# Fitting a Minibinder to a Bacterial Short-Chain Dehydrogenase

How does a small helical protein grip a surface made mostly of loops, where positive and negative charges lie among prolines and other nonpolar side chains? This site on a bacterial short-chain dehydrogenase poses that problem to a 65-residue, three-helix minibinder. All structures and binding effects here are model predictions, so experiments might show otherwise.

Target: MIKDTMSLDNILITGSSNGLGSHLALFYAKKGHHIILHGRNGGKLKEISESIKKSGFSADYYIADLEKEDEIYKLCDYVSKKNVKFLINNAGMICPNLPFKEFEYKLIDRMILVNLVAPIKITNKLISSLHQIININSMVGIEPKKNRTIYAATKWGLKGFSESLKKEETNIKILDVYPTNIKTWPERENAMEIDFVLNKIYEAMINGETELILDGRK

Starting binder: MSEELRDAVARSYKRIRRFAGGDEELTERIIDAFDELVERSDEYGDMTEADIDDLADFAVREISQ

The two are predicted to dock like this:
């Protein structure tokens, strides 16, 4: 009873209209956090927000396409007014298995904007108020893969940004998560179960860990 | 293409249909994009199940804006 009335940190979760992001949103909402959902799909965001509210918890959402610099700016402006103390950088864009010589400049720009520029700018905008950051990276950010040059660059760049930020912001809990495939849809084979991933992320944050490697390829 | 990869393609079709929620036009557009991406990616070689999954994610993103 008394714990249920305590104020908890407001959380922004990028890319939370589906997949891991939506499950993180439900997970943290049930713990009593106010969730700010984010994504491109307004219908899905509304549906998830209403589901959270019907369960007796708290949520808002903001629609933004992180492939567009002006929408990143608008998202940053919006969330700066929301007392966000916990940021989950989960939004990401993956591309086809593509030889480097086949990349078009437009696709390069879009991937860098979504996977690297957006999380950096959002973090920068919120840095003065943040207590906790989770960056959802990828095993590709540790083990680069053929035909994934730009994707790897963005994930290695996010790792480099985060490792440097950890040295500056010693009072912010920063966790980088490096997962292999996650079972975000029921037919996916050889993928980690969602509840397992959610619990491992939560445990790592509680334990003050700064890096979590979730290798489900056994 | 190997049996393993064909099975991954079949699983991606189910995922795409679930995503589209019964919208047949959307389903067909995503599957057409996905099939073309699979064909092109197969020409480059060394494709895995995970690559098939990623192509499905990309096709969904490109078509369902």
């Amino acid at each position: 009873m008394i714990k249920d009335t305590m104020s908890l940190d407001n959380i922004l979760i990028t890319g939370s209209s589906n997949g891991l992001g939506s499950h993180l949103a439900l997970f943290y909402a049930k713990k009593g956090h106010h969730i700010i959902l984010h994504g491109r799909n307004g219908g899905k965001l509304k549906e998830i927000s209403e589901s959270i509210k019907k369960s007796g918890f708290s949520a808002d959402y903001y629609i933004a396409d992180l492939e567009k610099e002006d929408e990143i700016y608008k998202l940053c402006d919006y969330v700066s007014k929301k007392n966000v103390k916990f940021l989950i950088n989960n939004a990401g864009m993956i591309c086809p298995n593509l030889p480097f010589k086949e990349f078009e400049y437009k696709l390069i720009d879009r991937m860098i904007l979504v996977n690297l520029v957006a999380p950096i700018k959002i973090t920068n905008k919120l840095i003065s108020s943040l207590h906790q950051i989770i960056n959802i990276n990828s095993m590709v950010g540790i083990e680069p893969k053929k035909n994934r040059t730009i994707y790897a660059a963005t994930k290695w760049g996010l790792k480099g940004f985060s490792e440097s930020l950890k040295k500056e912001e010693t009072n912010i809990k920063i966790l980088d998560v490096y997962p292999t495939n996650i079972k975000t849809w029921p037919e996916r084979e050889n993928a980690m179960e969602i509840d397992f991933v959610l619990n491992k992320i939560y445990e790592a944050m509680i334990n003050g860990e700064t890096e979590l490697i979730l290798d489900g390829r056994k | 293409m190997s049996e393993e990869l064909r099975d991954a393609v079949a699983r991606s079709y189910k995922r795409i249909r679930r995503f589209a929620g019964g919208d047949e036009e959307l389903t067909e557009r995503i599957i057409d994009a996905f099939d073309e991406l699979v064909e092109r990616s197969d020409e480059y070689g060394d494709m895995t199940e995970a690559d098939i999954d990623d192509l499905a994610d990309f096709a969904v993103r490109e078509i369902s804006q």

Each mutant changes one binder residue and is compared with the parent sequence, meaning the best design so far.

## 1. p.Arg11Lys

Q: True or false: p.Arg11Lys weakens binding.

A: True, binding is predicted to weaken. In helix 1, Arg11 hydrogen-bonds to the backbone of target Glu187 and packs against that residue and Glu189. Lysine keeps the charge, yet the mutant cannot be placed reliably, suggesting that arginine's broad guanidinium group matters.

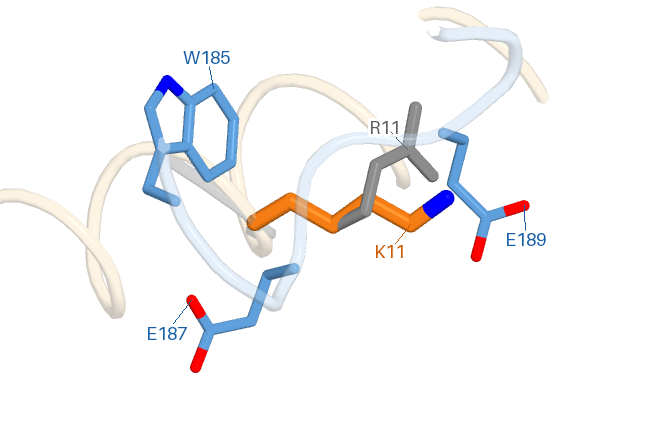
p.Arg11Lys laid onto the parent's pose near target Trp185, Glu187 and Glu189, with the old side chain gray, the new orange and target residues blue. These views use one predicted model apiece and draw its polar contacts as dashes; the discussion ignores those that don't recur across predictions.

## 2. p.Arg61Tyr

Q: Would you expect p.Arg61Tyr to help engage the target?

A: Yes, it should help. Arg61, in helix 3, forms a salt bridge with target Glu67 but lies near the target's positive Arg40 and Arg110. Tyrosine hydrogen-bonds to Glu67 and retains packing on Arg40 and Met93, while its backbone bonds to Arg40. It probably relieves repulsion without abandoning the acid. This mutant becomes the parent sequence.

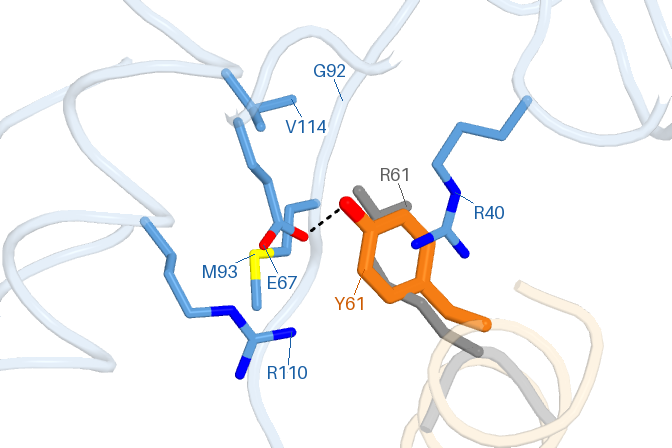
p.Arg61Tyr among target Arg40, Glu67, Met93 and Arg110.

## 3. p.Arg18Glu

Q: Say what p.Arg18Glu does to the interaction.

A: It is predicted to loosen it greatly. Arg18, in helix 1, rests on target Pro186 and pairs with Glu187. Reversing the charge would set acid against acid, a likely reason that no dependable binding arrangement emerges.

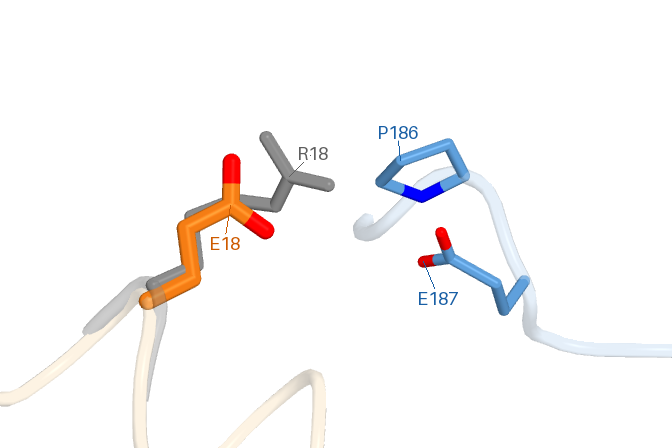
p.Arg18Glu beside target Pro186 and Glu187.

## 4. p.Tyr61Gln

Q: How does p.Tyr61Gln alter recognition?

A: Predicted recognition worsens. Glutamine finds a hydrogen bond to the backbone of target Ile94 but gives up tyrosine's contacts with Arg40, Glu67 and Met93. A flexible amide seems a poor substitute for the ring.

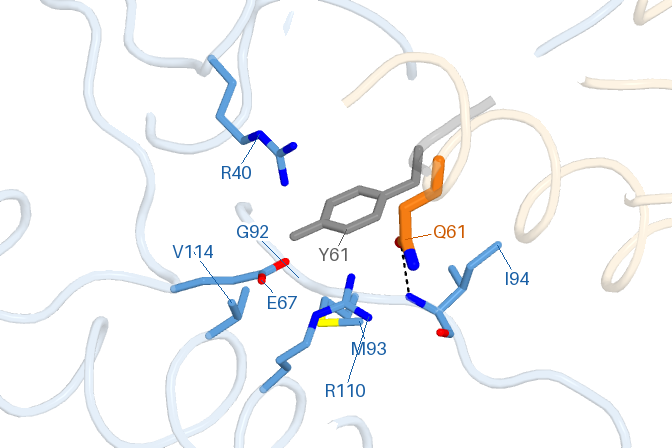
p.Tyr61Gln near target Arg40, Glu67, Met93 and Ile94.

## 5. p.Glu62Ala

Q: True or false: p.Glu62Ala weakens binding.

A: True, and the predicted loss is large. Glu62, in helix 3, makes a salt bridge with target Arg110, which alanine cannot do. The modelled docking becomes uncertain, so this ion pair may be an anchor.

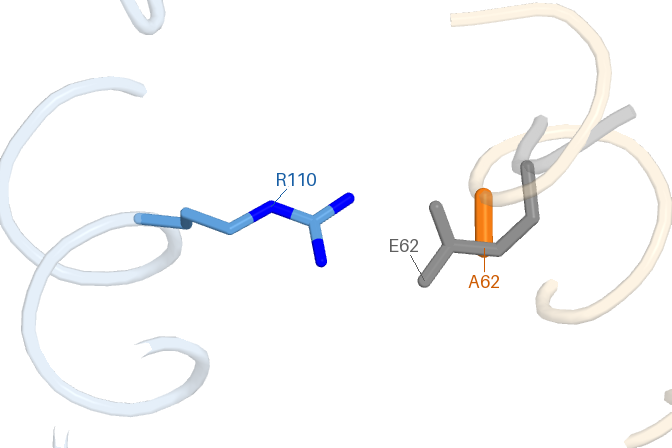
p.Glu62Ala opposite target Arg110.

## 6. p.Ser64His

Q: Would you expect p.Ser64His to help engage the target?

A: No, it should hinder engagement. Ser64, in the binder's tail, only grazes target Asn41. Histidine packs against that residue and hydrogen-bonds to it, while binder Ser41 loses its bond to target Asn97. The local gain may come at a cost elsewhere.

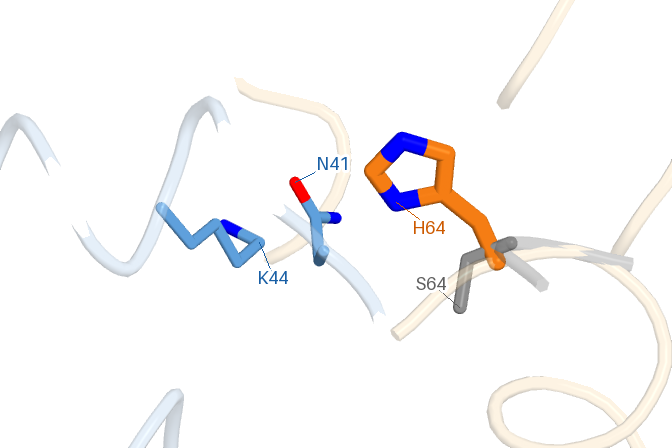
p.Ser64His near target Asn41 and Lys44.

## 7. p.Phe58Leu

Q: Say what p.Phe58Leu does to the interaction.

A: The modelled interaction loosens. Phe58, in helix 3, lies against target Pro96 and Leu107. Leucine is also hydrophobic, but smaller, and may cover this patch poorly; the mutant's position is too uncertain to tell.

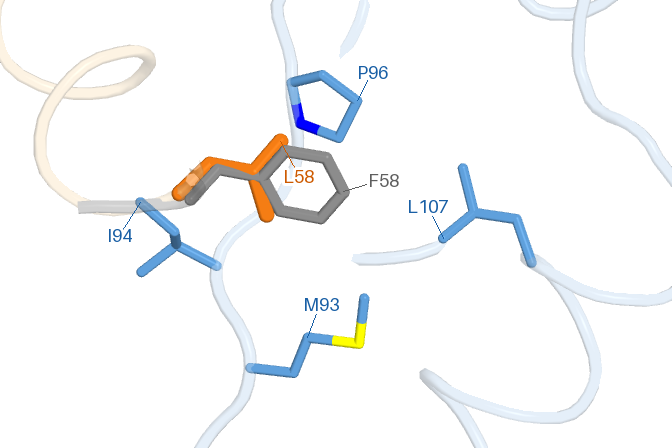
p.Phe58Leu by target Met93, Ile94, Pro96 and Leu107.

## 8. p.Ser64Asp

Q: How does p.Ser64Asp alter recognition?

A: Predicted recognition improves greatly. Aspartate turns serine's glancing touch into packing and a hydrogen bond with target Asn41. Histidine does that too, so these contacts alone cannot explain the gain. Perhaps a compact anion suits a neighbourhood containing target Arg40 and Lys44. The parent sequence now carries Tyr61 and Asp64.

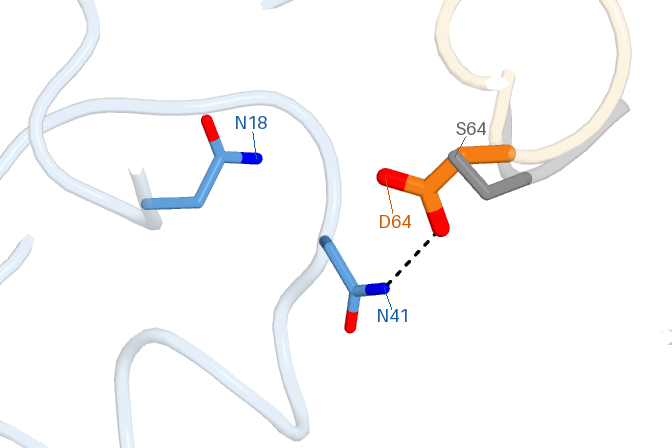
p.Ser64Asp near target Asn18 and Asn41.

## 9. p.Tyr61Phe

Q: True or false: p.Tyr61Phe weakens binding.

A: True, predicted binding becomes much weaker. Phenylalanine preserves the packing on target Arg40 and Met93 and the backbone bond to Arg40. Without the hydroxyl, however, the bond to target Glu67 disappears, probably leaving that acid poorly satisfied beside a nonpolar ring.

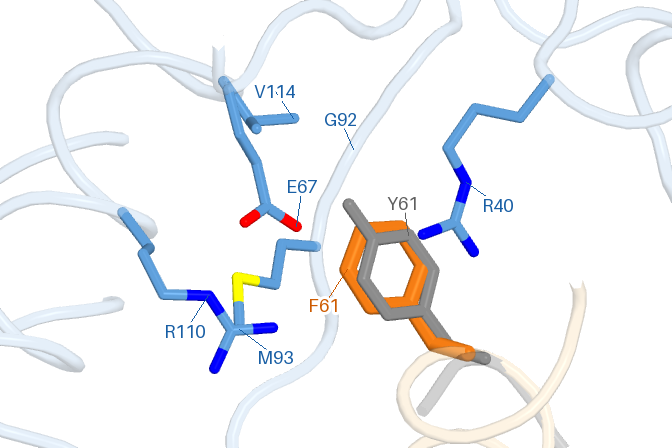
p.Tyr61Phe among target Arg40, Glu67 and Met93.

## 10. p.Arg15Tyr

Q: Would you expect p.Arg15Tyr to help engage the target?

A: Yes, the prediction is that it helps. Both side chains pack from helix 1 onto target Trp185, but an aromatic ring may fit the indole better. Elsewhere, the backbones of binder Ser41 and Gly45 gain hydrogen bonds to target Asn97, while binder Phe58 loses packing, so the benefit need not be local. Tyr15 joins the parent sequence.

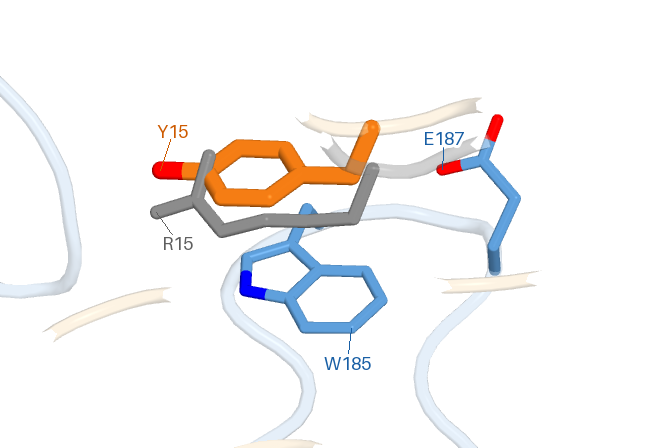
p.Arg15Tyr beside target Trp185 and Glu187.

## 11. p.Leu55Tyr

Q: Say what p.Leu55Tyr does to the interaction.

A: It loosens the predicted interaction. Leu55, in helix 3, sits on target Pro96, and tyrosine reaches Asn97 as well. Despite other new contacts, binder Ser41 loses its bonds to Asn97 and binder Tyr44 leaves target Leu98. The extra bulk may displace helix 2.

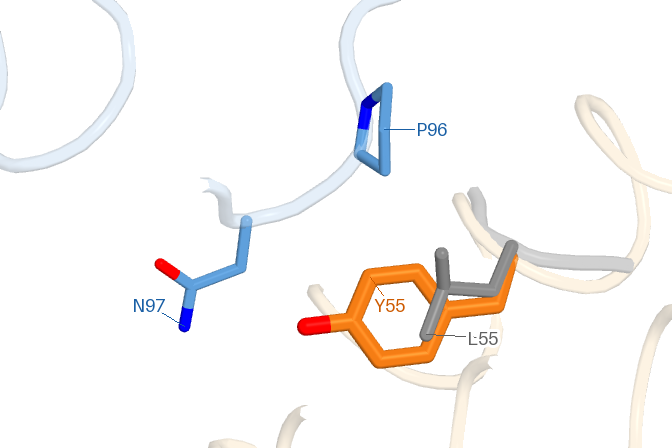
p.Leu55Tyr against target Pro96 and Asn97.

## 12. p.Asp53Tyr

Q: How does p.Asp53Tyr alter recognition?

A: Predicted recognition is essentially unchanged. Both residues pack from helix 3 against target Trp185 and Arg188. Tyrosine exchanges the Arg188 salt bridge for hydrogen bonds with Arg188 and Glu189, while binder Arg11 loses its bond to target Glu187. Gains and losses appear to cancel, and Asp53 stays.

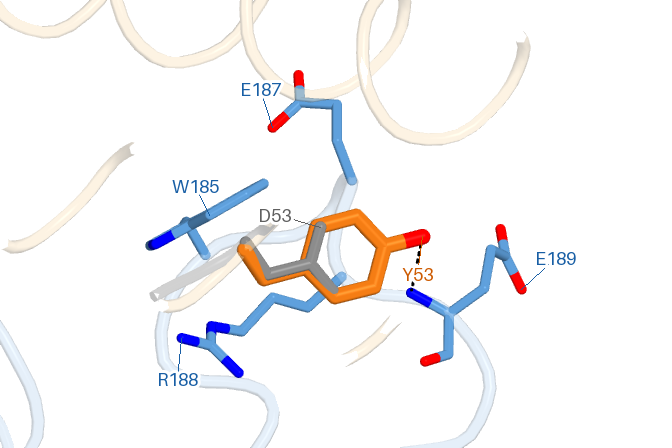
p.Asp53Tyr near target Trp185, Arg188 and Glu189.

## 13. p.Tyr61Met

Q: True or false: p.Tyr61Met weakens binding.

A: True, the mutant is expected to bind more weakly. Methionine keeps the backbone bond to target Arg40 and the packing on Met93, but neither packs on Arg40 nor engages Glu67. Taken together, the mutations here suggest a need for both ring and hydroxyl, though the contacts leave unclear why phenylalanine suffers most.

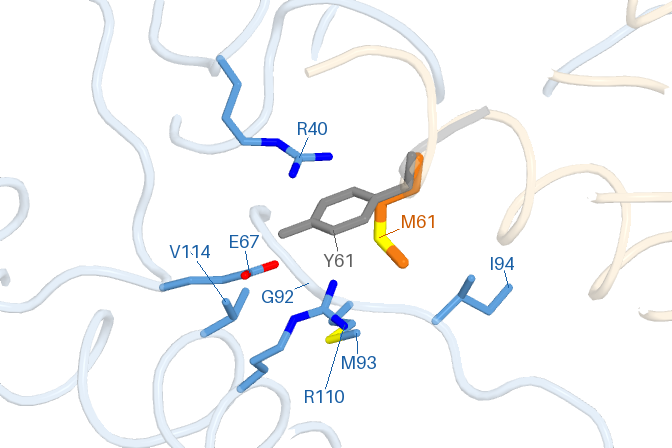
p.Tyr61Met among target Arg40, Glu67 and Met93.

## 14. p.Gly45Ser

Q: Would you expect p.Gly45Ser to help engage the target?

A: No, it is predicted to hinder engagement. Gly45, in the loop after helix 2, bonds through its backbone to target Asn97. Serine bonds through its side chain instead, while binder Tyr44 and Tyr61 lose packing on target Leu98 and Glu67, respectively. Glycine's small size or flexibility may let this loop settle better.

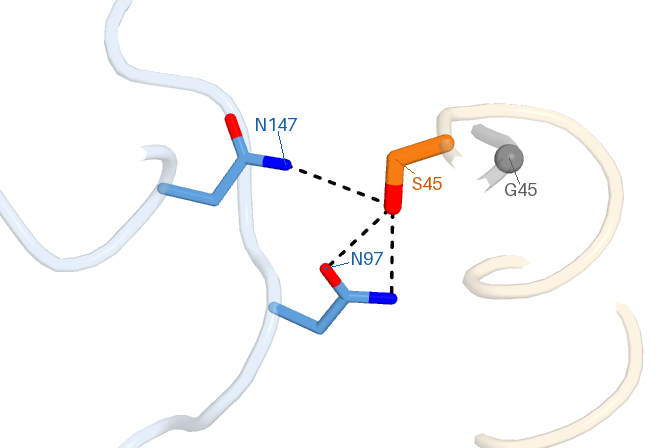
p.Gly45Ser near target Asn97 and Asn147.

## 15. p.Asp46Asn

Q: Say what p.Asp46Asn does to the interaction.

A: Nothing notable; the predicted interaction holds. Asp46, in the same loop, forms a salt bridge with target Lys146, whereas asparagine merely brushes Lys146 and Asn97. This ion pair apparently contributes little, perhaps because water competes for it. The parent sequence keeps Asp46.

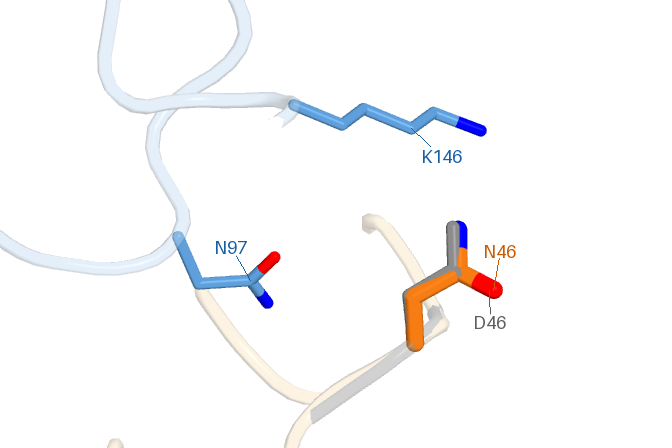
p.Asp46Asn near target Asn97 and Lys146.

## 16. p.Arg18Val

Q: How does p.Arg18Val alter recognition?

A: Modelled recognition worsens. Short, neutral valine makes no lasting contact where arginine reaches target Pro186 and Glu187. Binder Lys14 picks up a salt bridge to Glu187, evidently without fully compensating. The penalty is milder than with glutamate, consistent with losing an attraction without adding a repulsion.

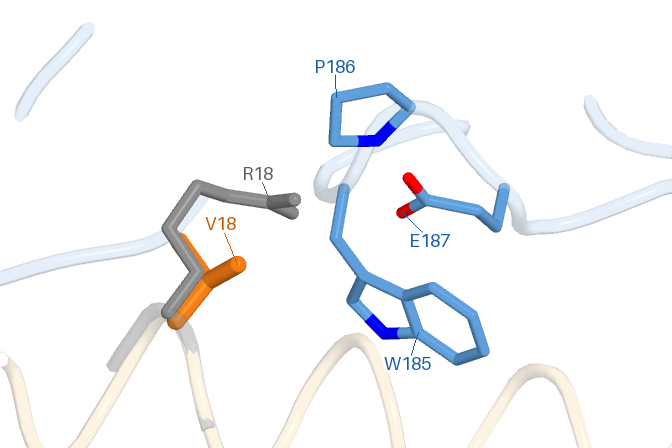
p.Arg18Val near target Trp185, Pro186 and Glu187.

## 17. p.Phe19Trp

Q: True or false: p.Phe19Trp weakens binding.

A: False; predicted binding barely shifts. Either ring packs from helix 1 against target Lys44, with the same backbone hydrogen bond. Binder Tyr15 gains a bond to target Asn18, but without clear benefit, so Phe19 remains.

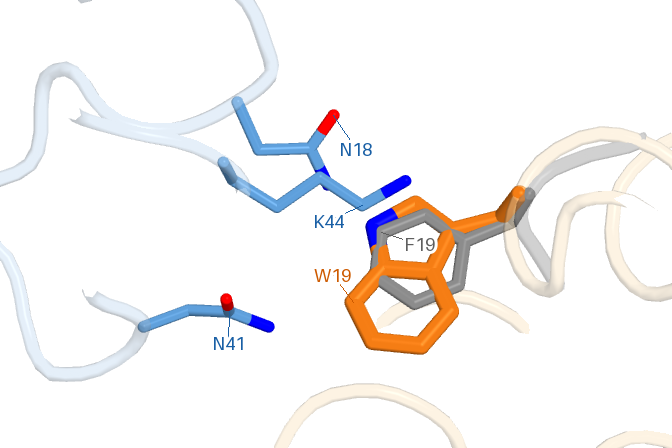
p.Phe19Trp near target Asn18, Asn41 and Lys44.

## What the target asks of a binder

The best design combines p.Arg61Tyr, p.Ser64Asp and p.Arg15Tyr. It is predicted to bind far better than the starting sequence, with a confidently modelled interface.

Final binder: MSEELRDAVARSYKYIRRFAGGDEELTERIIDAFDELVERSDEYGDMTEADIDDLADFAVYEIDQ

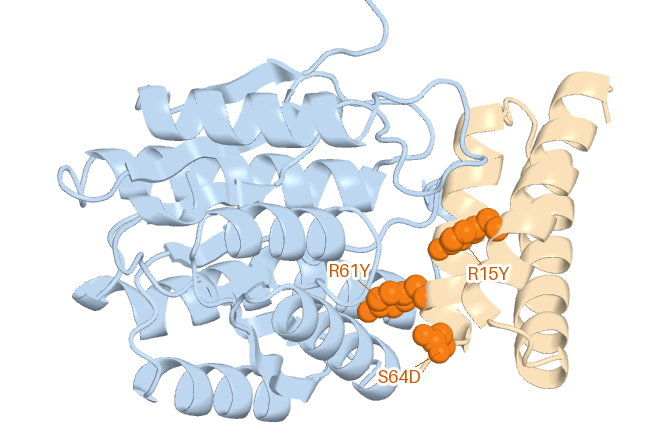
The final complex, with the target pale blue, the binder pale orange and side chains that differ from the start as orange spheres.

On helix 1, the predictions favor arginines at 11 and 18 facing target Glu187, and tyrosine at 15 against Trp185. On helix 3 and the tail, they favor leucine at 55 and phenylalanine at 58 over the target's Ile94–Pro96 stretch, tyrosine at 61 for Glu67, glutamate at 62 for Arg110, and aspartate at 64 for Asn41. Glycine is preferred at 45, beside target Asn97. Positions 19, 46 and 53 tolerate the alternatives tried.

The predictions argue against removing the charge at 18 or 62, against reversing it at 18 especially, and against larger side chains like those tried at 45 and 55 or histidine at 64. They also discourage seemingly conservative swaps: lysine at 11, leucine at 58 and, above all, phenylalanine at 61.